The target was the Trp operon repressor.

Target sequence: MQLDKLRGKELDQLFTAIMKMDSLEDCYTLFEDLATVNEIQALAQRLEVARQLREGNTYHKIEKATGASTATISRVKRCLNYGSGGYDLALARLGLIEQEVADN

Starting minibinder sequence: GYEELMVELKQARALLDQIRAAPDSRDLVFQFSDKLEEVHAKATALKAKLSGDEKRKVEEFLARLQRIDDDVDKVLEAYKKANQ

Predicted complex (target, then binder):
């Protein structure tokens, strides 16, 4: 994973802080301070793109629904196919896709 | 401007060539994908400010960029099938 090269006290602190949020409202409060509106919107867009790709929607439909560029959709698709599995992990825990068992 | 976009296109093609040579390199694939997204955003912003022939030039650029992106997918799909 690319983030393994950046592992350290500060990044661990950030992810641990996120893990300790106890409600949706806590997350809204944290991210209001932590990120710009554009950054939050971009993160939310990428997650929705991932969800729609797993639904089997075309790039055209995804563009119309989310406003994401084909370049953004392609990047998310590559994360789904060749990435860390983070989108699938999140979507499965949200109940939006079925959880896949990794086979070696 | 447009000349910057042409430099970026050349860099994207160079990354495609590297991916052809090492299709198992996740670092190259995501380096390419980050570059493509950045270049697409720059071209889209430029297109929004243009009209007529200049706009069509940028639209042609985006079509070329899309073909490079499609070619990367073809390389990755072929590698995946060969290693299933």
């Amino acid at each position: 994973m690319q983030l393994d090269k950046l592992r350290g006290k500060e990044l661990d602190q950030l992810f641990t802080a996120i893990m300790k949020m106890d409600s949706l409202e806590d997350c809204y409060t944290l991210f209001e301070d932590l990120a710009t509106v554009n950054e939050i919107q971009a993160l939310a867009q990428r997650l929705e793109v991932a969800r729609q790709l797993r639904e089997g929607n075309t790039y055209h439909k995804i563009e119309k629904a989310t406003g994401a560029s084909t370049a953004t959709i392609s990047r998310v698709k590559r994360c789904l196919n060749y990435g860390s599995g983070g989108y699938d992990l999140a979507l499965a825990r949200l109940g939006l896709i079925e959880q896949e068992v990794a086979d070696n | 401007g447009y000349e910057e976009l042409m430099v970026e296109l050349k860099q994207a093609r160079a990354l495609l060539d590297q991916i052809r040579a090492a299709p198992d390199s996740r670092d190259l694939v995501f380096q390419f994908s980050d570059k493509l997204e950045e270049v697409h955003a720059k071209a889209t912003a430029l297109k929004a400010k243009l009209s007529g022939d200049e706009k069509r030039k940028v639209e042609e650029f985006l079509a070329r960029l899309q073909r490079i992106d499609d070619d990367v997918d073809k390389v990755l799909e072929a590698y995946k099938k060969a290693n299933q």

All structures and binding outcomes described here came from computational prediction, and none was measured.

## Candidate 1: Asp73Ala

Asp73, in helix 3 of the binder, formed a salt bridge with target Arg78. With alanine in its place, the candidate ranked worse than the starting design. Ala73 hardly reached the arginine, and binder Phe30 and Ser33 also lost their contacts with it, although binder Val72 gained one. The new packing probably could not make up for the missing charge pair.

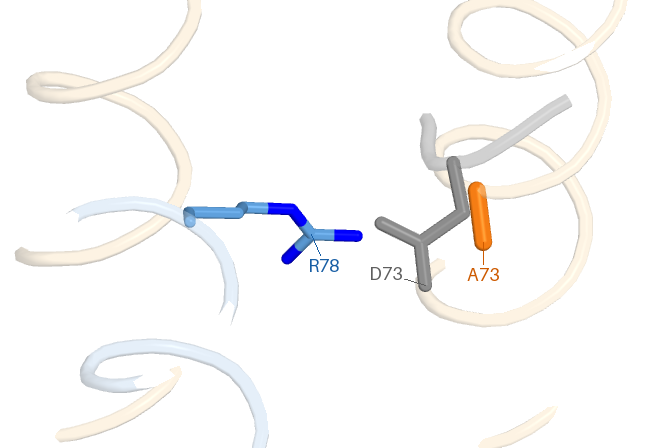
Asp73Ala beside target Arg78, with the old side chain in gray, the new one in orange and the target residue in blue. The close-ups each come from a single predicted structure, whose polar contacts are dashed; only those that persist from model to model count as bonds in the text.

## Candidate 2: Glu37Phe

Phenylalanine replaced binder Glu37 in helix 2, which had formed a salt bridge with target Arg46, packed against target Ala71 and Thr72, and hydrogen-bonded to that threonine. Predicted binding was far weaker than for the starting design. The complex could not be modelled reliably, but a bulky, uncharged ring would presumably supply neither the salt bridge nor the hydrogen bond.

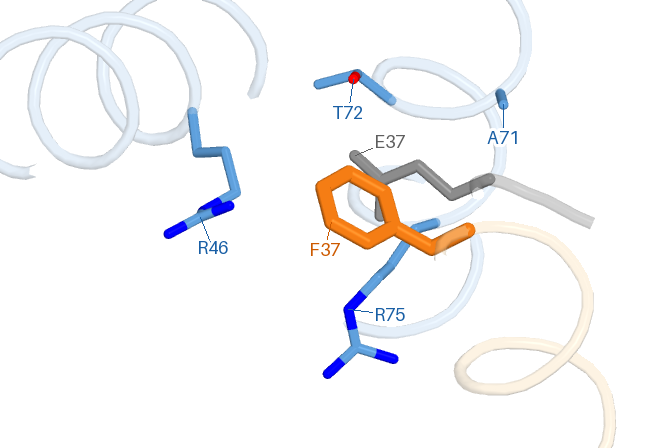
Glu37Phe with target Arg46, Ala71, Thr72 and Arg75.

## Candidate 3: His40Leu

Binder His40, one turn further along helix 2, rested against target Ala71 and was changed to leucine. The candidate came out behind the starting design in the prediction. Its placement on the target was too uncertain for contacts to explain the result.

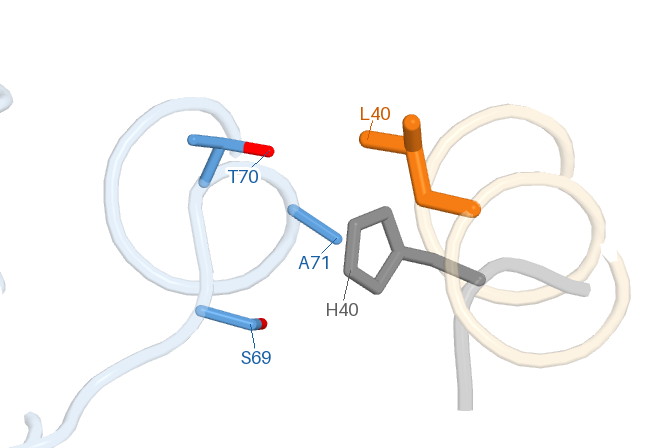
His40Leu near target Ser69, Thr70 and Ala71.

## Candidate 4: Asp27Gln

This substitution neutralized binder Asp27, a helix 2 residue that formed a salt bridge with target Lys5. The ranking was essentially unchanged, and the starting design was retained. Gln27 hydrogen-bonded to the same lysine, suggesting that a charge was dispensable here.

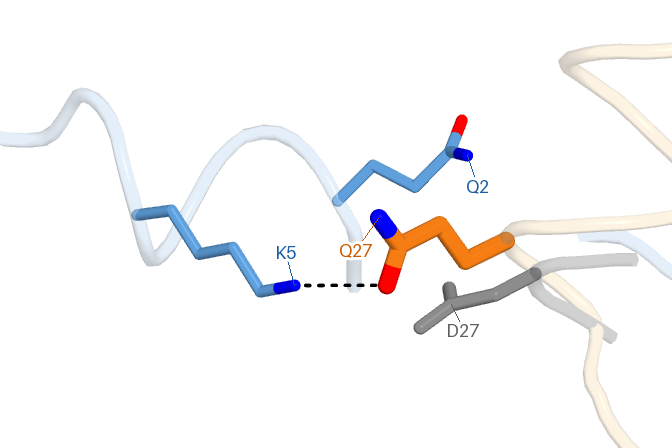
Asp27Gln with target Gln2 and Lys5.

## Candidate 5: Gln66Thr

In helix 3, binder Gln66 hydrogen-bonded to target Thr70. Shortening it to threonine left predicted binding about the same, and the substitution was not kept. Thr66 only grazed that target residue, and binder Leu36 lost its packing against target Ala71. Neither contact appeared essential in this setting.

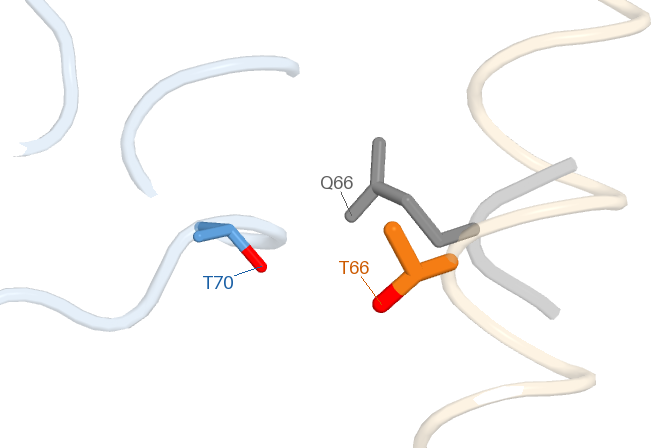
Gln66Thr beside target Thr70.

## Candidate 6: Phe30Asp

Binder Phe30, in helix 2, lay against target Arg78, Cys79, Tyr82 and Gly83 and was replaced by aspartate. The candidate ranked better than the starting design and became the best design so far.

Asp30 made only marginal contact with target Gln2 and Arg75, but the surrounding interface rearranged. Binder Arg26 now packed against target Gln2, binder Val72 met target Arg78, and binder His40 hydrogen-bonded to target Thr70, while binder Arg26, Ser33 and Gln66 lost hydrogen bonds. The gain may have come from this repositioning or from added negative charge near the target's arginines.

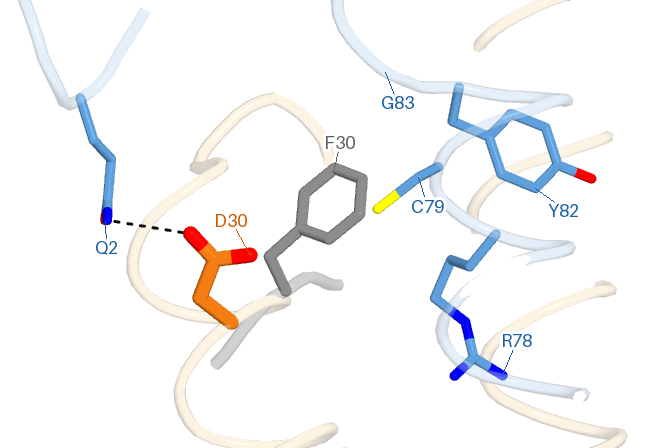
Phe30Asp among target Gln2, Arg78, Cys79, Tyr82 and Gly83.

## Candidate 7: His40Asn

With Asp30 carried forward, asparagine replaced binder His40, which now touched both Thr70 and Ala71 of the target. Predicted binding was weaker than for the best design so far. Asn40 kept the packing against the alanine but lost the hydrogen bond to the threonine, possibly because its reach was shorter.

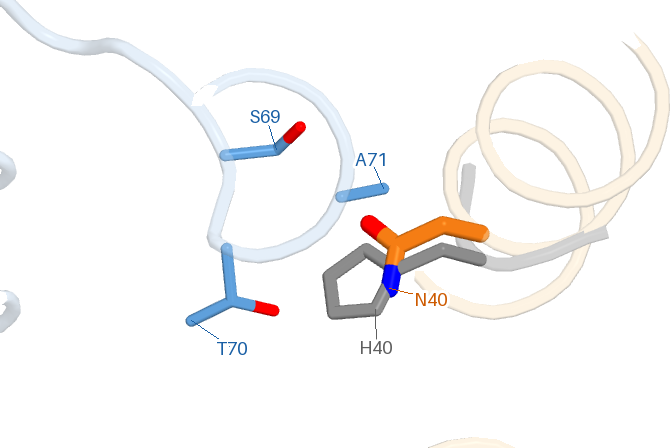
His40Asn with target Ser69, Thr70 and Ala71.

## Candidate 8: Asp34Ala

Binder Asp34, the helix 2 salt-bridge partner of target Arg75, was trimmed to alanine. In the prediction, this candidate came out behind. Ala34 scarcely contacted the arginine, and binder Val29, Leu36 and His40 also lost contacts, although binder Ser33 regained its hydrogen bond to target Arg78. The salt bridge probably helped to seat the whole helix.

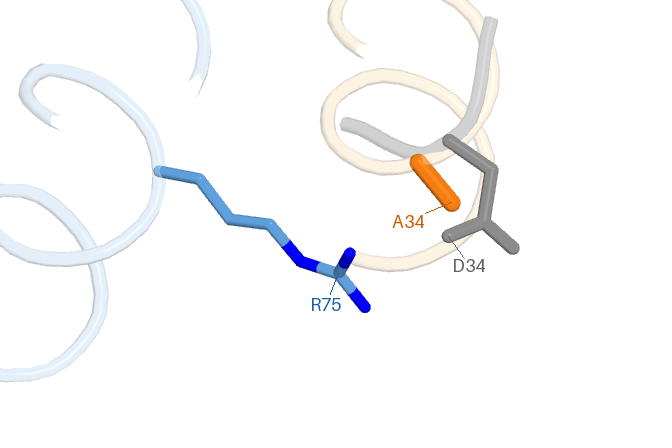
Asp34Ala beside target Arg75.

## Candidate 9: Leu76Met

Leu76, in binder helix 3, packed against target Arg78 and Tyr82. A methionine there ranked about level with the best design so far and was not adopted. It touched the same residues, as might be expected of a flexible nonpolar side chain of similar size.

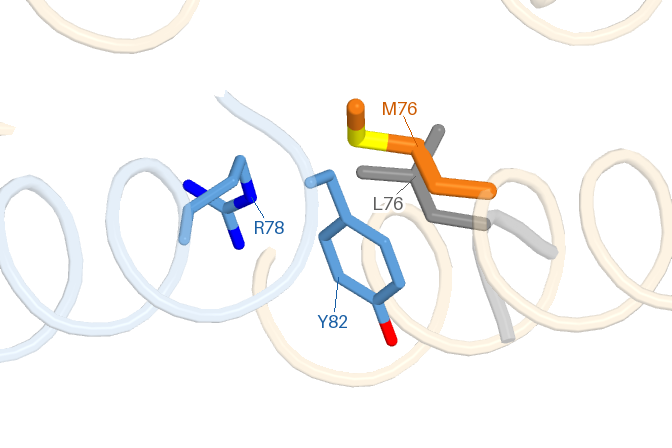
Leu76Met with target Arg78 and Tyr82.

## Candidate 10: Leu76Val

The same binder leucine, lying against target Arg78 and Tyr82, was next changed to the smaller valine. Predicted binding weakened. Val76 packed against the tyrosine and formed a backbone hydrogen bond with it, but no longer reached the arginine. That loss apparently outweighed the gains, which included a salt bridge between binder Asp73 and target Lys77.

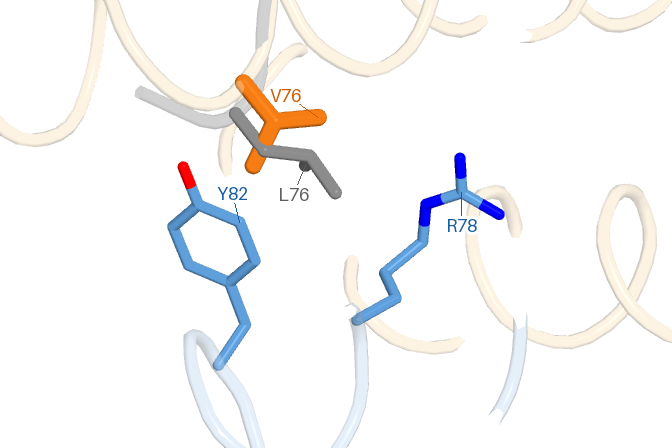
Leu76Val near target Arg78 and Tyr82.

## Candidate 11: Glu77Ile

Isoleucine replaced binder Glu77, a helix 3 residue that hydrogen-bonded to target Tyr82. The result ranked worse than the best design so far. Ile77 merely brushed the tyrosine, and the inability of its side chain to hydrogen-bond was the likely cause.

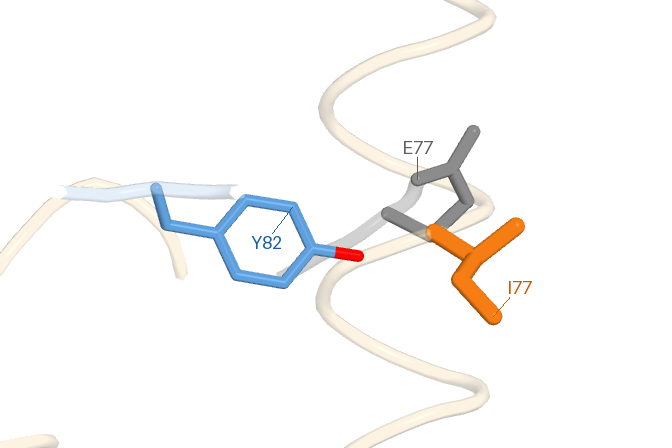
Glu77Ile beside target Tyr82.

## Candidate 12: His40Lys

Binder His40, hydrogen-bonded to target Thr70 and packed against target Ala71, was exchanged for lysine. This candidate came out far behind in the prediction. Lys40 preserved both contacts, but binder Glu37 lost its hydrogen bond and packing with target Thr72. A long, positive side chain may have disturbed the neighboring glutamate, and it may also have suited this arginine-rich surface poorly.

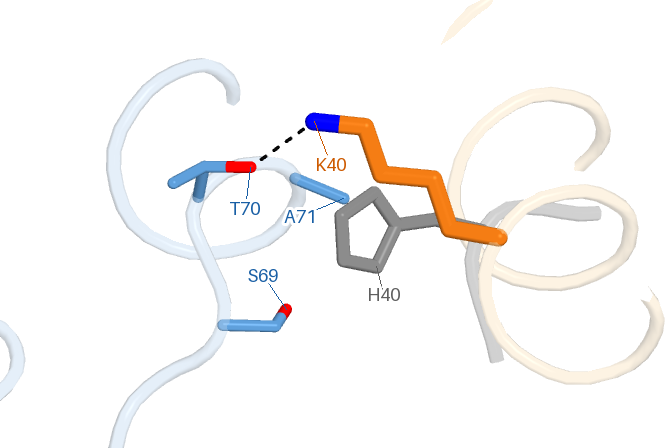
His40Lys with target Ser69, Thr70 and Ala71.

## Candidate 13: Ser33Asp

Ser33, in binder helix 2, lay against target Arg75 and was changed to aspartate. Predicted binding was stronger, and the substitution joined Phe30Asp in the best design so far. Asp33 kept that packing and added a salt bridge with target Arg78. The new charge pair probably more than offset the packing by binder Val29 and the backbone hydrogen bond from binder Asp69, both of which were lost at that arginine.

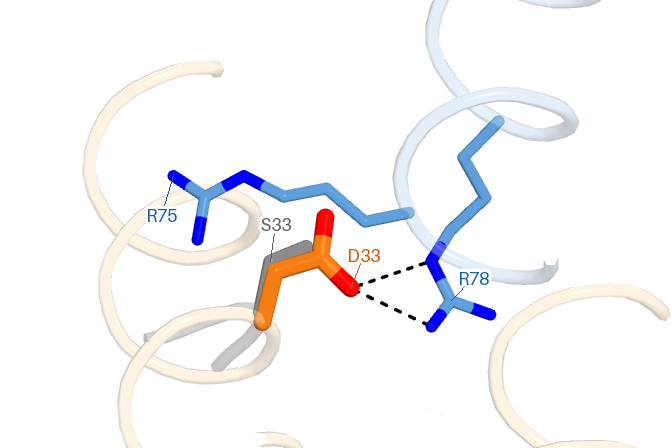
Ser33Asp with target Arg75 and Arg78.

## Candidate 14: Asp30Glu

Binder Asp30, which by now hydrogen-bonded to target Gln2, was lengthened to glutamate. The ranking hardly moved, so aspartate stayed. Glu30 offered the same charge and the same hydrogen bond, which suggested some tolerance for length at this position.

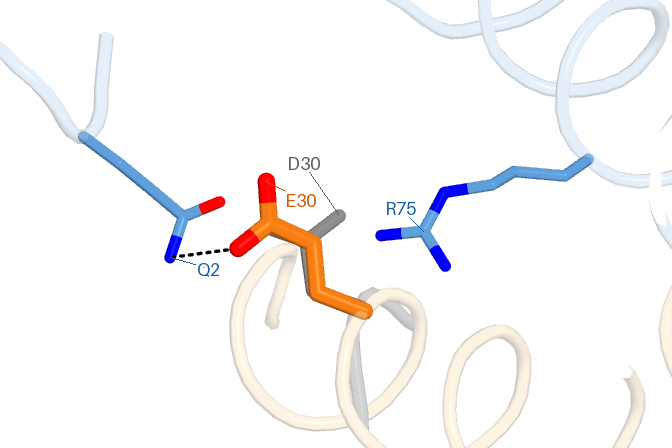
Asp30Glu near target Gln2 and Arg75.

## Candidate 15: Asp73Glu

The same lengthening was applied to binder Asp73, which formed a salt bridge with target Arg78. The candidate ranked worse than the best design so far. Glu73 left the arginine and instead packed against and hydrogen-bonded to target Tyr82. Together with Asp73Ala, this implied that the position needed a carboxylate placed where it could pair with the arginine.

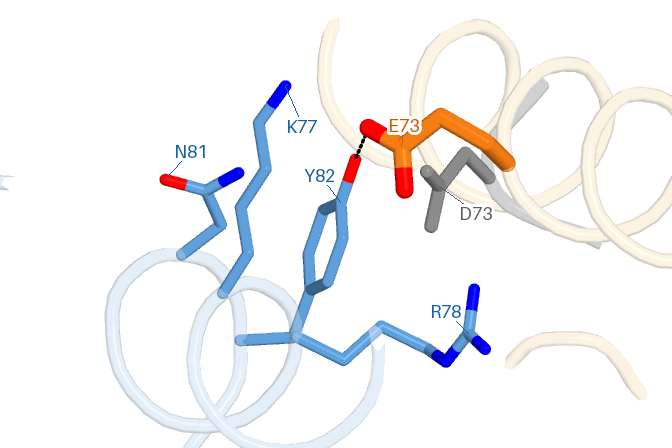
Asp73Glu among target Lys77, Arg78, Asn81 and Tyr82.

## Candidate 16: Leu36His

Histidine replaced binder Leu36, a helix 2 residue resting against target Ala71. The candidate came out ahead in the prediction and became the best design so far. His36 packed against the same alanine. At target Arg78, binder Val29 recovered its packing and binder Asp69 its backbone hydrogen bond, while binder Phe32 lost contact. The histidine's own contact did not explain the gain, which may have reflected a small shift in how the helices sat.

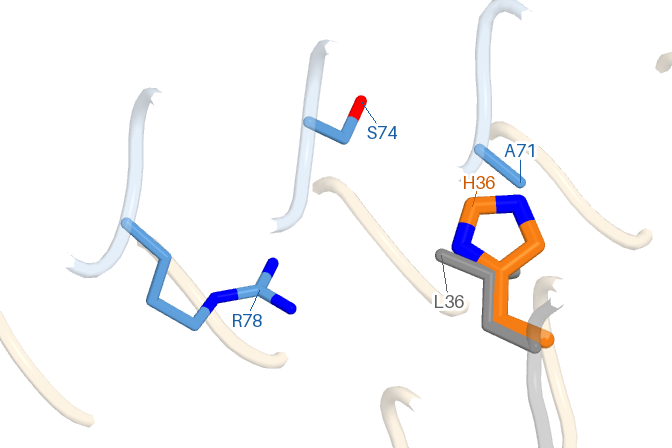
Leu36His with target Ala71, Ser74 and Arg78.

## Candidate 17: Leu76Trp

Binder Leu76, still packed against target Arg78 and Tyr82, was enlarged to tryptophan. Predicted binding was weaker, and leucine was retained. Trp76 touched both residues, but binder Val29 lost its contact with the arginine. Given the methionine and valine results, the site seemed to suit a medium-sized side chain, and the large ring may have crowded it.

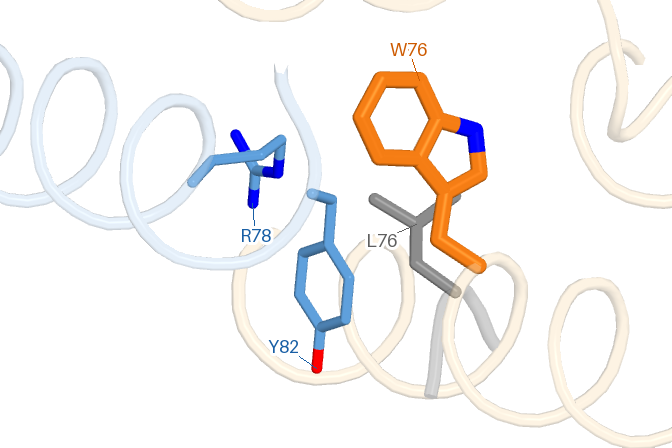
Leu76Trp beside target Arg78 and Tyr82.

## Final design

The best design overall carried Phe30Asp, Ser33Asp and Leu36His, and it ranked far better than the starting design, with a confidently predicted interface.

Final sequence: GYEELMVELKQARALLDQIRAAPDSRDLVDQFDDKHEEVHAKATALKAKLSGDEKRKVEEFLARLQRIDDDVDKVLEAYKKANQ

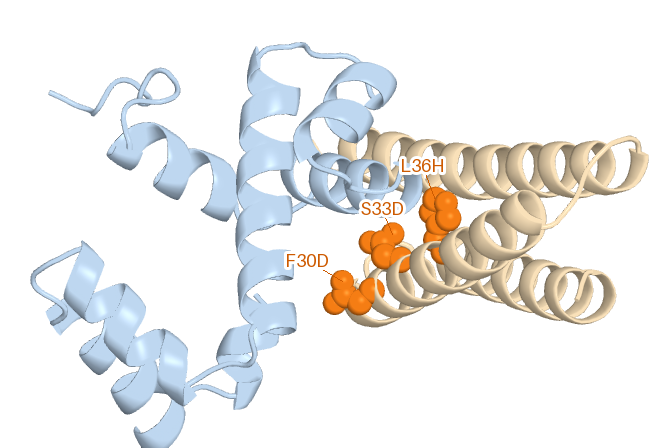
The whole final complex, with the target in pale blue, the binder in pale orange and the side chains of binder Asp30, Asp33 and His36 as orange spheres.

The predictions favored an acidic face on binder helices 2 and 3, set against the target's arginines. Binder Asp33, Asp69 and Asp73 paired with target Arg78, binder Asp34 with target Arg75, and binder Glu37 with target Arg46 and Arg75, while also hydrogen-bonding to target Thr72. Either acid served at binder position 30, where aspartate outranked phenylalanine, whereas position 73 favored aspartate over glutamate.

Around these charges, the predictions favored histidines at binder positions 36 and 40 against target Ala71, leucine or methionine at binder position 76 against target Arg78 and Tyr82, and a hydrogen-bonding glutamate at binder position 77. Binder positions 27 and 66 tolerated the polar replacements tried. The predictions disfavored nonpolar replacements for the binder's acids at 34, 37, 73 and 77, a smaller or much larger side chain at 76, and every replacement tried for His40, with the largest penalties falling on Glu37Phe and His40Lys.